# Nanobody mutations against a TetR family regulator

The target was a TetR family transcriptional regulator from Paenibacillus aquistagni.

Target sequence: MPIVSEEYKEKKKRALLQAARRVFIRKGYSLATMQDIIEEAKVSRGALYAYFTSIEHVYVELLRAEDQQDLQFFEQTKTNSSWEQLLQWIDEQRMKLSSREGTLVRANSEFFLAVQDTAGSASSSYILQRYERIIAVLTAFIEAGRSTGEFYPILPTDTIAHSFLSFMDGILLNSSQHGANTIKAQEQVEALIAAMKALLCPVTA

Starting nanobody, numbered sequentially: EVQLVESGGGLVQAGGSLRLSCVASGIPFSKILLAWYRQPPGNERDWVATILGGRAAYADSVKGRFTVSRDNAKNTLYLQMNSLEPEDTATYYCWDIWNNIWGQGTLVTVSS

The predicted pose of the binder on its target:
Amino acid sequence: MPIVSEEYKEKKKRALLQAARRVFIRKGYSLATMQDIIEEAKVSRGALYAYFTSIEHVYVELLRAEDQQDLQFFEQTKTNSSWEQLLQWIDEQRMKLSSREGTLVRANSEFFLAVQDTAGSASSSYILQRYERIIAVLTAFIEAGRSTGEFYPILPTDTIAHSFLSFMDGILLNSSQHGANTIKAQEQVEALIAAMKALLCPVTA
Amino acid sequence: EVQLVESGGGLVQAGGSLRLSCVASGIPFSKILLAWYRQPPGNERDWVATILGGRAAYADSVKGRFTVSRDNAKNTLYLQMNSLEPEDTATYYCWDIWNNIWGQGTLVTVSS
């Protein structure tokens, strides 16, 4: 067999994860199979199994890749203020609520429930560690704004980070289940912005 | 494989200074988010400092005394610790938040 570079392996893995993403959005987690991904990606069974051992393994790697995008967003240095950066991130989530392509929100919910019943498993541990990492990033983001004098939080910053995540996830989940218009998703995003403004007391330049 | 190696710890008298380093290998520095944590003897790990999006964030207990910085050419995160107090005595860890990888730690002891 020819020697394959690590760059080629990573590119191939990313392509498989993009195909898997489309399958999970379409079918959810519970109904999705490795065969669905083989068909979507137009690859052999051997090609998929060279990178992934199970549907669960695929899903964990997909979540890891999706979380990296959030890191990239918050690592960008093109915004002028922490408050503006937060509003921009909220706006991007708002636009996803009206997207025709769909989101992973349903599949995420199904996956979290499925692994919840296997306490002590590797996936169960990963999910808890993932939550803690997201909170650590949000907390660091708020603390950066506090350190520069942009934010004057009225509660502990980790409490605000938990509350923000819960509010945003609730909007996304309810929109997925009931439809964005039914749950007044756009008005709830405005309420989230108002709540964050009250909690962070931002000072704009 | 990703590895984080802390160095620069030691014994120092109160009011003194130390500079800690955390060297990352096995992953592009652009794909990690590094933070400094510390574990005082007999206690839980506490957050100390992070650089996010070019902005530094600090725990209240170290603000004004500690400075975090990064050198992308050397794949290194630094923690400059000034005006050290006995309460700063701890093992200091570097944490790659996104990959959930911890360094082995470097001990800082501040004598009164």
């Amino acid at each position: 067999m020819p020697i394959v570079s690590e760059e080629y392996k990573e590119k191939k893995k990313r392509a498989l994860l993009q195909a898997a993403r489309r399958v999970f959005i379409r079918k959810g987690y519970s109904l999705a199979t490795m065969q669905d991904i083989i068909e979507e990606a137009k690859v052999s069974r051997g090609a998929l199994y060279a990178y992934f051992t199970s549907i669960e393994h695929v899903y964990v790697e997909l979540l890891r890749a999706e979380d990296q995008q959030d890191l990239q967003f918050f690592e960008q240095t093109k915004t002028n203020s922490s408050w503006e950066q937060l509003l921009q991130w909220i706006d991007e989530q708002r636009m996803k609520l009206s997207s025709r392509e769909g989101t992973l929100v349903r599949a995420n919910s199904e996956f979290f429930l499925a692994v919840q019943d296997t306490a002590g498993s590797a996936s169960s541990s990963y999910i808890l560690q993932r939550y803690e990492r997201i909170i650590a990033v949000l907390t660091a983001f708020i603390e950066a704004g506090r350190s520069t004098g942009e934010f004057y939080p009225i509660l502990p910053t980790d409490t605000i980070a938990h509350s923000f995540l819960s509010f945003m996830d609730g909007i996304l989940l309810n929109s997925s289940q009931h439809g964005a218009n039914t749950i007044k998703a756009q008005e709830q995003v405005e309420a989230l912005i108002a709540a964050m403004k009250a909690l962070l007391c931002p000072v704009t330049a | 494989e990703v590895q984080l190696v802390e160095s620069g710890g030691g014994l120092v008298q109160a009011g003194g200074s130390l500079r800690l380093s955390c060297v990352a290998s096995g992953i592009p520095f652009s794909k990690i988010l590094l933070a400094w944590y510390r574990q005082p003897p007999g206690n839980e790990r506490d957050w100390v400092a992070t650089i996010l999006g070019g902005r530094a964030a600090y725990a209240d207990s170290v603000k004004g005394r500690f400075t975090v910085s990064r050198d992308n050419a050397k794949n290194t995160l630094y923690l400059q610790m000034n005006s050290l107090e006995p309460e700063d005595t701890a093992t200091y860890y570097c944490w790659d938040i996104w990959n959930n990888i911890w360094g082995q730690g470097t001990l800082v002891t501040v004598s009164s």

All structures were computer models, and their evaluation gave predicted rather than measured effects on binding.

## Leu52Ile + Gly53Asn

In the nanobody's CDR2, Leu52 lay against the target's Phe74, Glu75, Ala140 and Phe141, while the Gly53 backbone hydrogen-bonded to Glu75. The modelled interface improved, and this candidate became the parent. Ile52 kept the three nonpolar partners. Asn53 retained the backbone bond, rested against Glu75 and added a hydrogen bond to target Gln85. Either mutation could have been responsible.

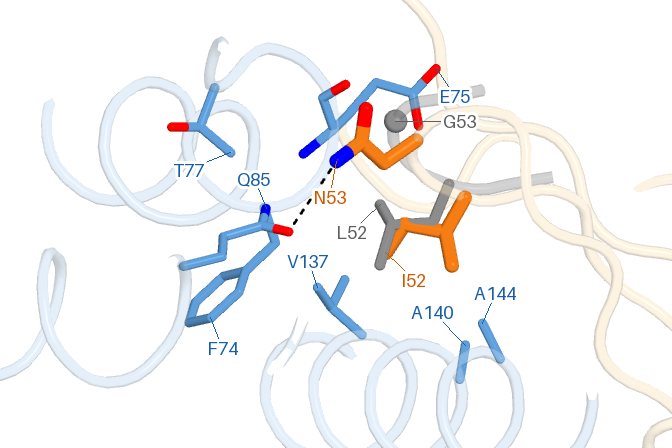
Leu52Ile + Gly53Asn near Phe74, Glu75, Gln85 and Ala140, with old side chains gray, new ones orange and target residues blue. Throughout, dashed lines are the polar contacts of just the one model drawn; the text goes by what most predictions agree on, which may be fewer bonds.

## Ile32Met + Leu33Ile

In CDR1, Ile32 had no stable partner and Leu33 only grazed the target's Glu75 and Val137. The candidate was predicted to bind worse and was dropped. Ile33 met target Leu71 and Val137, and Met32 brushed Leu71 and Glu75, added contacts that did not explain the decline.

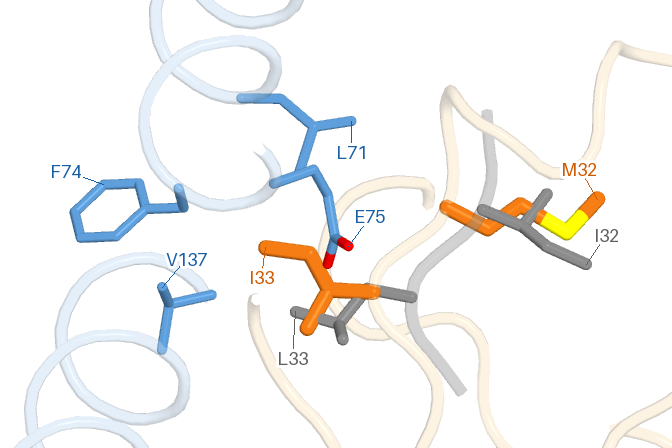
Ile32Met + Leu33Ile near target Leu71, Glu75 and Val137.

## Arg55Asp + Ile97Leu + Asn100Gly

Arg55 in CDR2 hydrogen-bonded to target Ser82. In CDR3, Ile97 touched the target's Arg133 and Ala136, and Asn100 bonded to Gln129 and leaned on Arg133. Computed binding went down sharply, so the parent stayed. Asp55 formed a salt bridge with target Lys78, but Leu97 shifted from Ala136 to Val137 and Gly100 kept only a backbone bond to Gln129. Lost CDR3 packing may have outweighed the new ion pair.

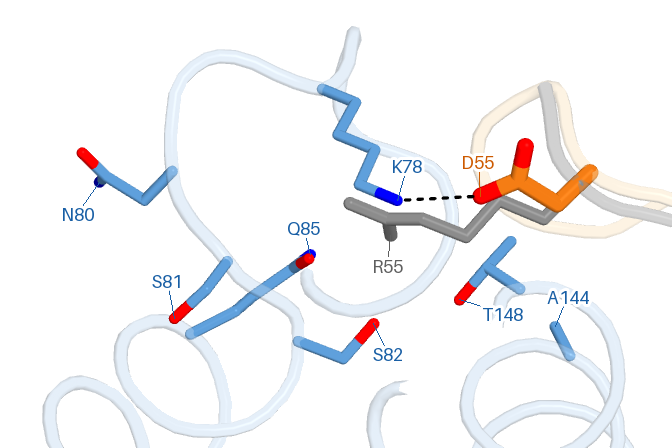
Arg55Asp near target Lys78, Ser82 and Thr148.

## Ile32Ala + Asn53Gly

Ile32 lacked a regular partner, whereas Asn53 engaged the target's Glu75 and Gln85. Predicted binding was essentially unchanged, and the parent was retained. Ala32 made no lasting contact, and Gly53 preserved the backbone bond to Glu75, suggesting that the asparagine side chain contributed little.

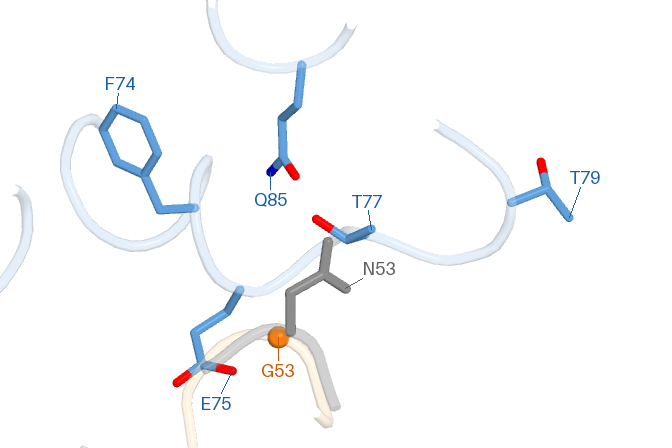
Asn53Gly near target Glu75 and Gln85.

## Arg55Pro + Tyr58Arg

Within CDR2, Arg55 bonded to target Ser82, and Tyr58 skimmed the target's Glu143 and Ser147. The pair was computed to be highly unfavorable and was discarded. No reliable binding arrangement emerged. Proline cannot donate a hydrogen bond and restricts the backbone, so it may have distorted the loop.

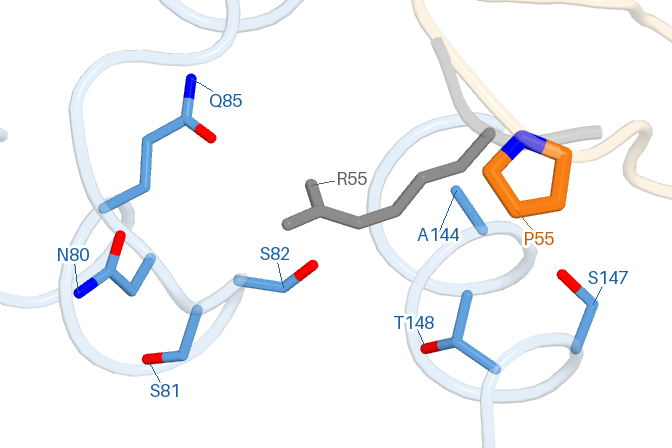
Arg55Pro near target Ser82 and Ala144.

## Thr50Phe + Trp95Gln + Trp98Val

Thr50 in CDR2 sat against target Ala140. In CDR3, Trp95 covered the target's Arg133 and Ala136, while Trp98 spanned Gln68, Leu71, Gln72 and Glu75 and made a backbone bond to Arg133. The modelled interface deteriorated severely, and the parent stood. The candidate could not be placed with confidence. Crowding at position 50 and the loss of two large rings were both plausible causes.

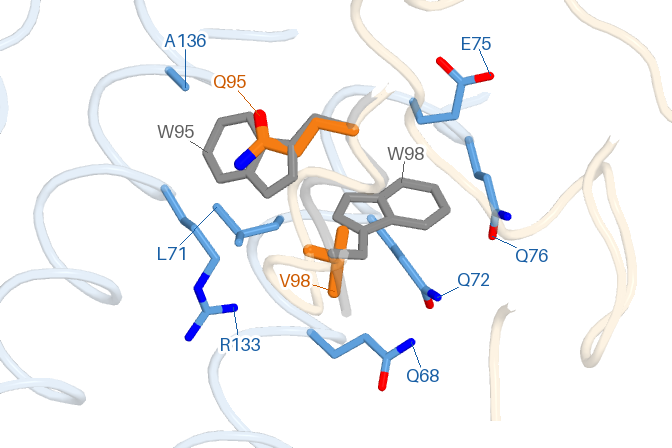
Trp95Gln + Trp98Val, overlaid on the parent's pose, near target Leu71, Arg133 and Ala136.

## Tyr58Arg + Trp98Ile

Tyr58 lay at the fringe, by the target's Glu143 and Ser147, and Trp98 stretched along its helix from Gln68 to Glu75. These mutations were expected to enhance affinity greatly, and both were carried forward. Ile98 kept all the tryptophan's partners except Glu75, while Arg58 scarcely reached Glu143. Nanobody Leu33 and Ile97 gained contact with target Val137, and nanobody Asn99 bonded to Gln68. The smaller residue at 98 may have let the loops settle closer, although its effect was not isolated. The result also implicated proline in the earlier Arg55Pro + Tyr58Arg decline.

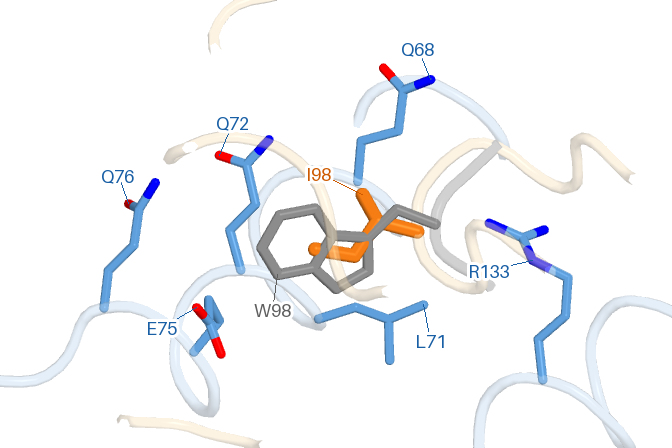
Trp98Ile near target Gln68, Leu71, Gln72 and Glu75.

## Ser30Lys + Ile98Asn

The backbone of Ser30 in CDR1 bonded to target Gln76, and Ile98 rested on the target's Gln68, Leu71 and Gln72. The candidate was predicted to bind far worse and was set aside. Lys30 found no steady partner. Asn98 traded its packing for hydrogen bonds to Gln68 and Glu75, and the salt bridges from nanobody Arg55 to target Glu150 and nanobody Arg70 to Glu75 disappeared. Polar bonds, which compete with water, probably compensated poorly for nonpolar cover of Leu71.

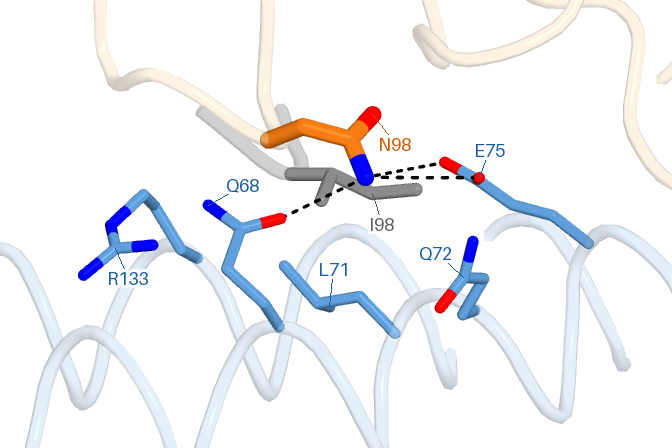
Ile98Asn near target Gln68, Leu71 and Glu75.

## Ile32Val + Ile52Val + Ala56Gly

Ile32 brushed target Glu75, Ile52 occupied the Phe74, Ala140 and Phe141 patch, and the Ala56 backbone in CDR2 bonded to target Ser147. Computed binding went down, leaving the parent in place. Each smaller residue kept its partners, but nanobody Arg55 lost the target's Ala144 and Glu150. A shorter side chain at 52 or a more flexible backbone at 56 may have loosened CDR2.

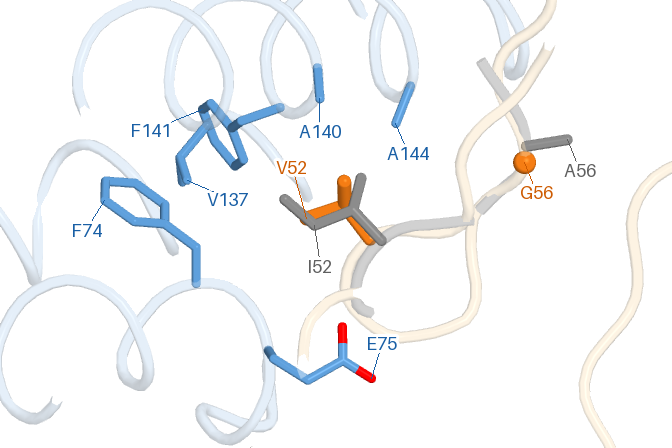
Ile52Val + Ala56Gly near target Phe74, Ala140, Phe141 and Ala144.

## Ile32Arg + Arg55Asp

Ile32 was marginally in contact with target Glu75, while Arg55 lay over the target's Ala144 and Thr148 and paired with Glu150. The mutations were expected to reduce affinity and were not kept. Arg32 formed no salt bridge. Asp55 again paired with target Lys78 but gave up Ala144 and Glu150, suggesting that arginine's length and positive charge suited this site better.

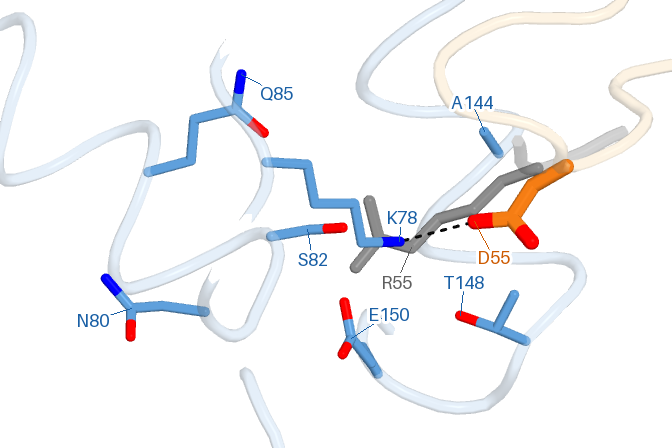
Arg55Asp near target Lys78, Ala144 and Glu150.

## Asn53Val + Ile97Phe

Asn53 bonded to the target's Glu75, Thr77 and Gln85, and Ile97 fitted against Arg133, Ala136 and Val137. The modelled interface deteriorated markedly, so the parent remained. No trustworthy pose was found. Branched valine may have resisted a backbone shape that glycine and asparagine adopt readily, or phenylalanine may have been too bulky at 97.

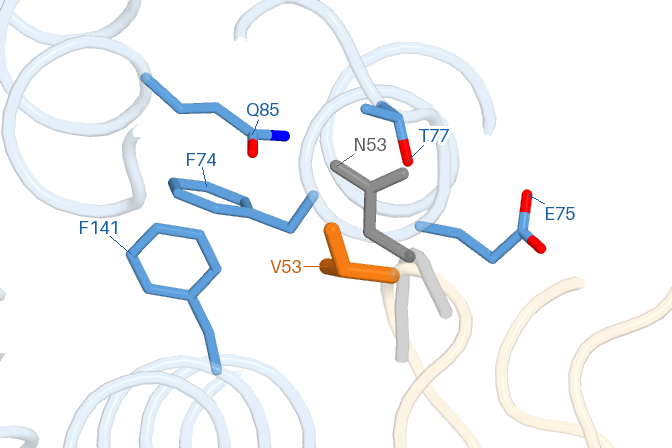
Asn53Val near target Glu75, Thr77 and Gln85.

## Ile32Met + Leu33Ile + Ile51Leu

Ile32 and the CDR2 residue Ile51 made only glancing contact with target Glu75, and Leu33 touched target Val137. This candidate was predicted to bind better and became the parent. Ile33 reached both Val137 and Glu75, while Met32 and Leu51 stayed peripheral. The same CDR1 pair had been computed to be unfavorable earlier, so its effect apparently depended on Leu51 or on the intervening mutations at 58 and 98.

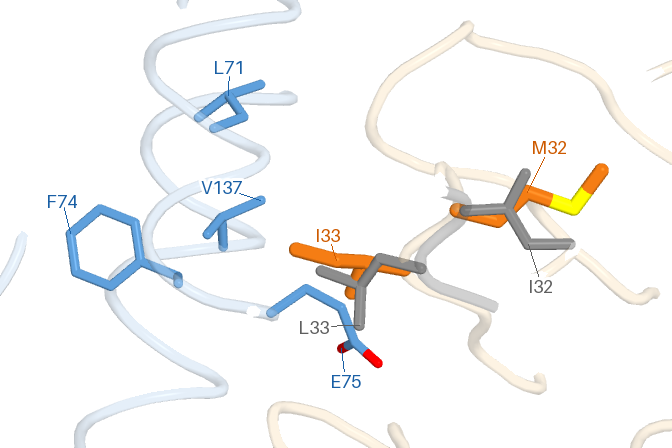
Ile32Met + Leu33Ile near target Glu75 and Val137.

## Ile52Asp + Asn53Thr

Ile52 contacted the target's Phe74, Ala140 and Phe141, and Asn53 bonded to Glu75 and the Thr77 backbone. Computed binding went down steeply, and neither mutation was adopted. The pose was too uncertain to assign contacts. Burying a charge against phenylalanines was probably costly, and threonine, branched like valine, may have strained position 53.

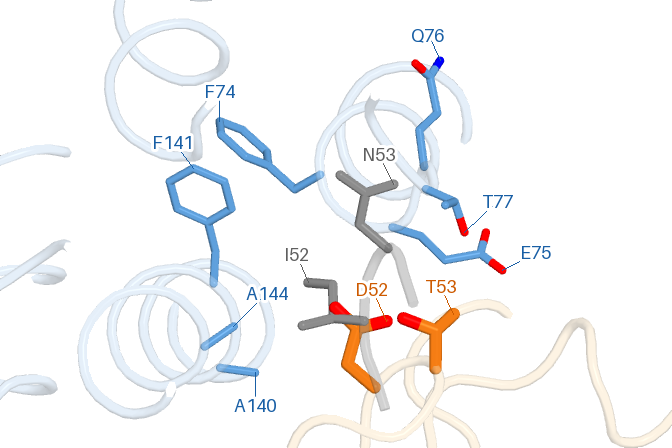
Ile52Asp + Asn53Thr near target Phe74, Glu75 and Phe141.

## Lys31Glu + Ile97Val + Ile98Val

Lys31 in CDR1 leaned on target Gln72. Ile97 covered the target's Arg133, Ala136 and Val137, and Ile98 covered Gln68, Leu71 and Gln72. The combination was computed to be unfavorable, and the parent was kept. Glu31 made a backbone bond to Gln72, but Val97 lost Ala136 and Val98 lost Leu71. Valine, one carbon smaller, seemed too short for these nonpolar partners.

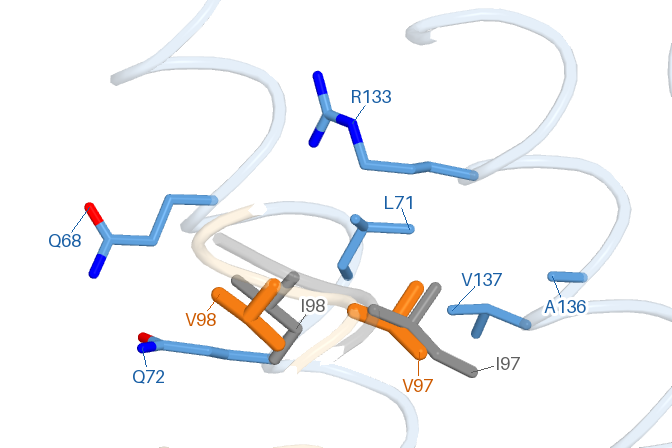
Ile97Val + Ile98Val near target Leu71, Ala136 and Val137.

## Met32Val + Ile33Asp

Met32 grazed target Glu75, and Ile33 sat against Glu75 and Val137. The candidate was expected to reduce affinity drastically and was dropped. It yielded no dependable pose. Aspartate was the likelier cause, since it would put a negative charge between an acidic side chain and a nonpolar one.

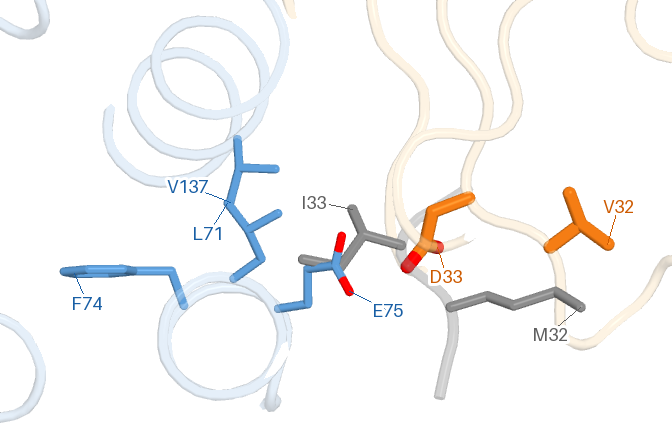
Met32Val + Ile33Asp near target Glu75 and Val137.

## Ala56Lys + Asn100Thr

Ala56 lightly touched the target's Ala144 and Ser147, while Asn100 bonded to Gln129 and rested on Arg133. Predicted binding was much worse, and the parent was retained. Lys56 remained at the margin, Thr100 lost the Gln129 bond, and nanobody Trp95 lost contact with Arg133. As with glycine, removing the amide at 100 may have weakened this end of the interface.

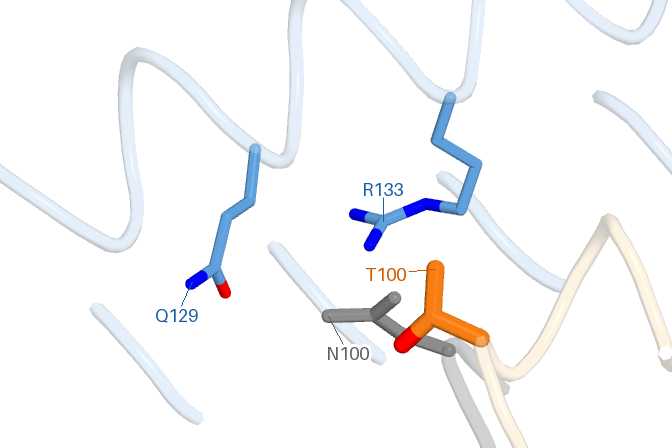
Asn100Thr near target Gln129 and Arg133.

## What the predictions favor

The best design carried Ile32Met + Leu33Ile + Ile51Leu + Leu52Ile + Gly53Asn + Tyr58Arg + Trp98Ile. It was predicted to bind far better than the starting nanobody, with a confidently modelled interface.

Final nanobody: EVQLVESGGGLVQAGGSLRLSCVASGIPFSKMILAWYRQPPGNERDWVATLINGRAARADSVKGRFTVSRDNAKNTLYLQMNSLEPEDTATYYCWDIINNIWGQGTLVTVSS

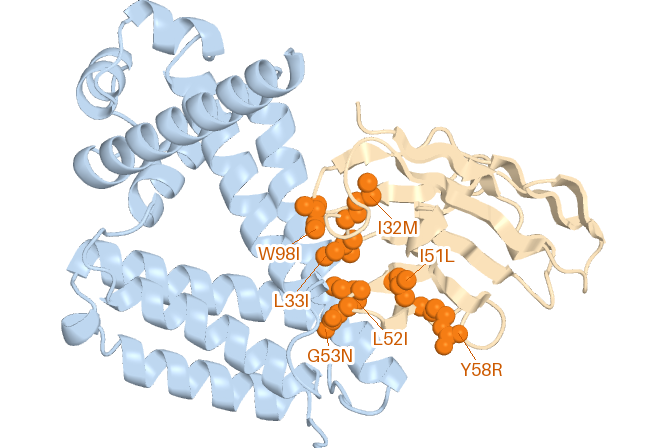
The final complex, with the target pale blue, the nanobody pale orange and side chains that differ from the start as orange spheres.

The predictions favored medium-sized aliphatic side chains against the target's helices: isoleucine at nanobody position 52 for Phe74, Ala140 and Phe141, at 33 for Val137, at 97 for Arg133, Ala136 and Val137, and at 98 for Leu71 and its neighboring glutamines. Nanobody Trp95 added cover on Arg133 and Ala136, and the small Thr50 and Ala57 lay against Ala140.

Around this core, the models favored asparagine or glycine at nanobody position 53 for the backbone bond to Glu75, arginine at 55 near Ser82 and Ala144, and asparagine at 100 for Gln129. Framework Asp60 and Arg70 formed salt bridges with target Arg146 and Glu75, respectively.

The predictions disfavored candidates with aspartate at nanobody positions 33, 52 or 55, proline at 55, branched residues at 53, added bulk at 50 or 97, asparagine at 98, or valine in place of the core isoleucines. Because mutations always came in groups, each of these preferences remains an inference.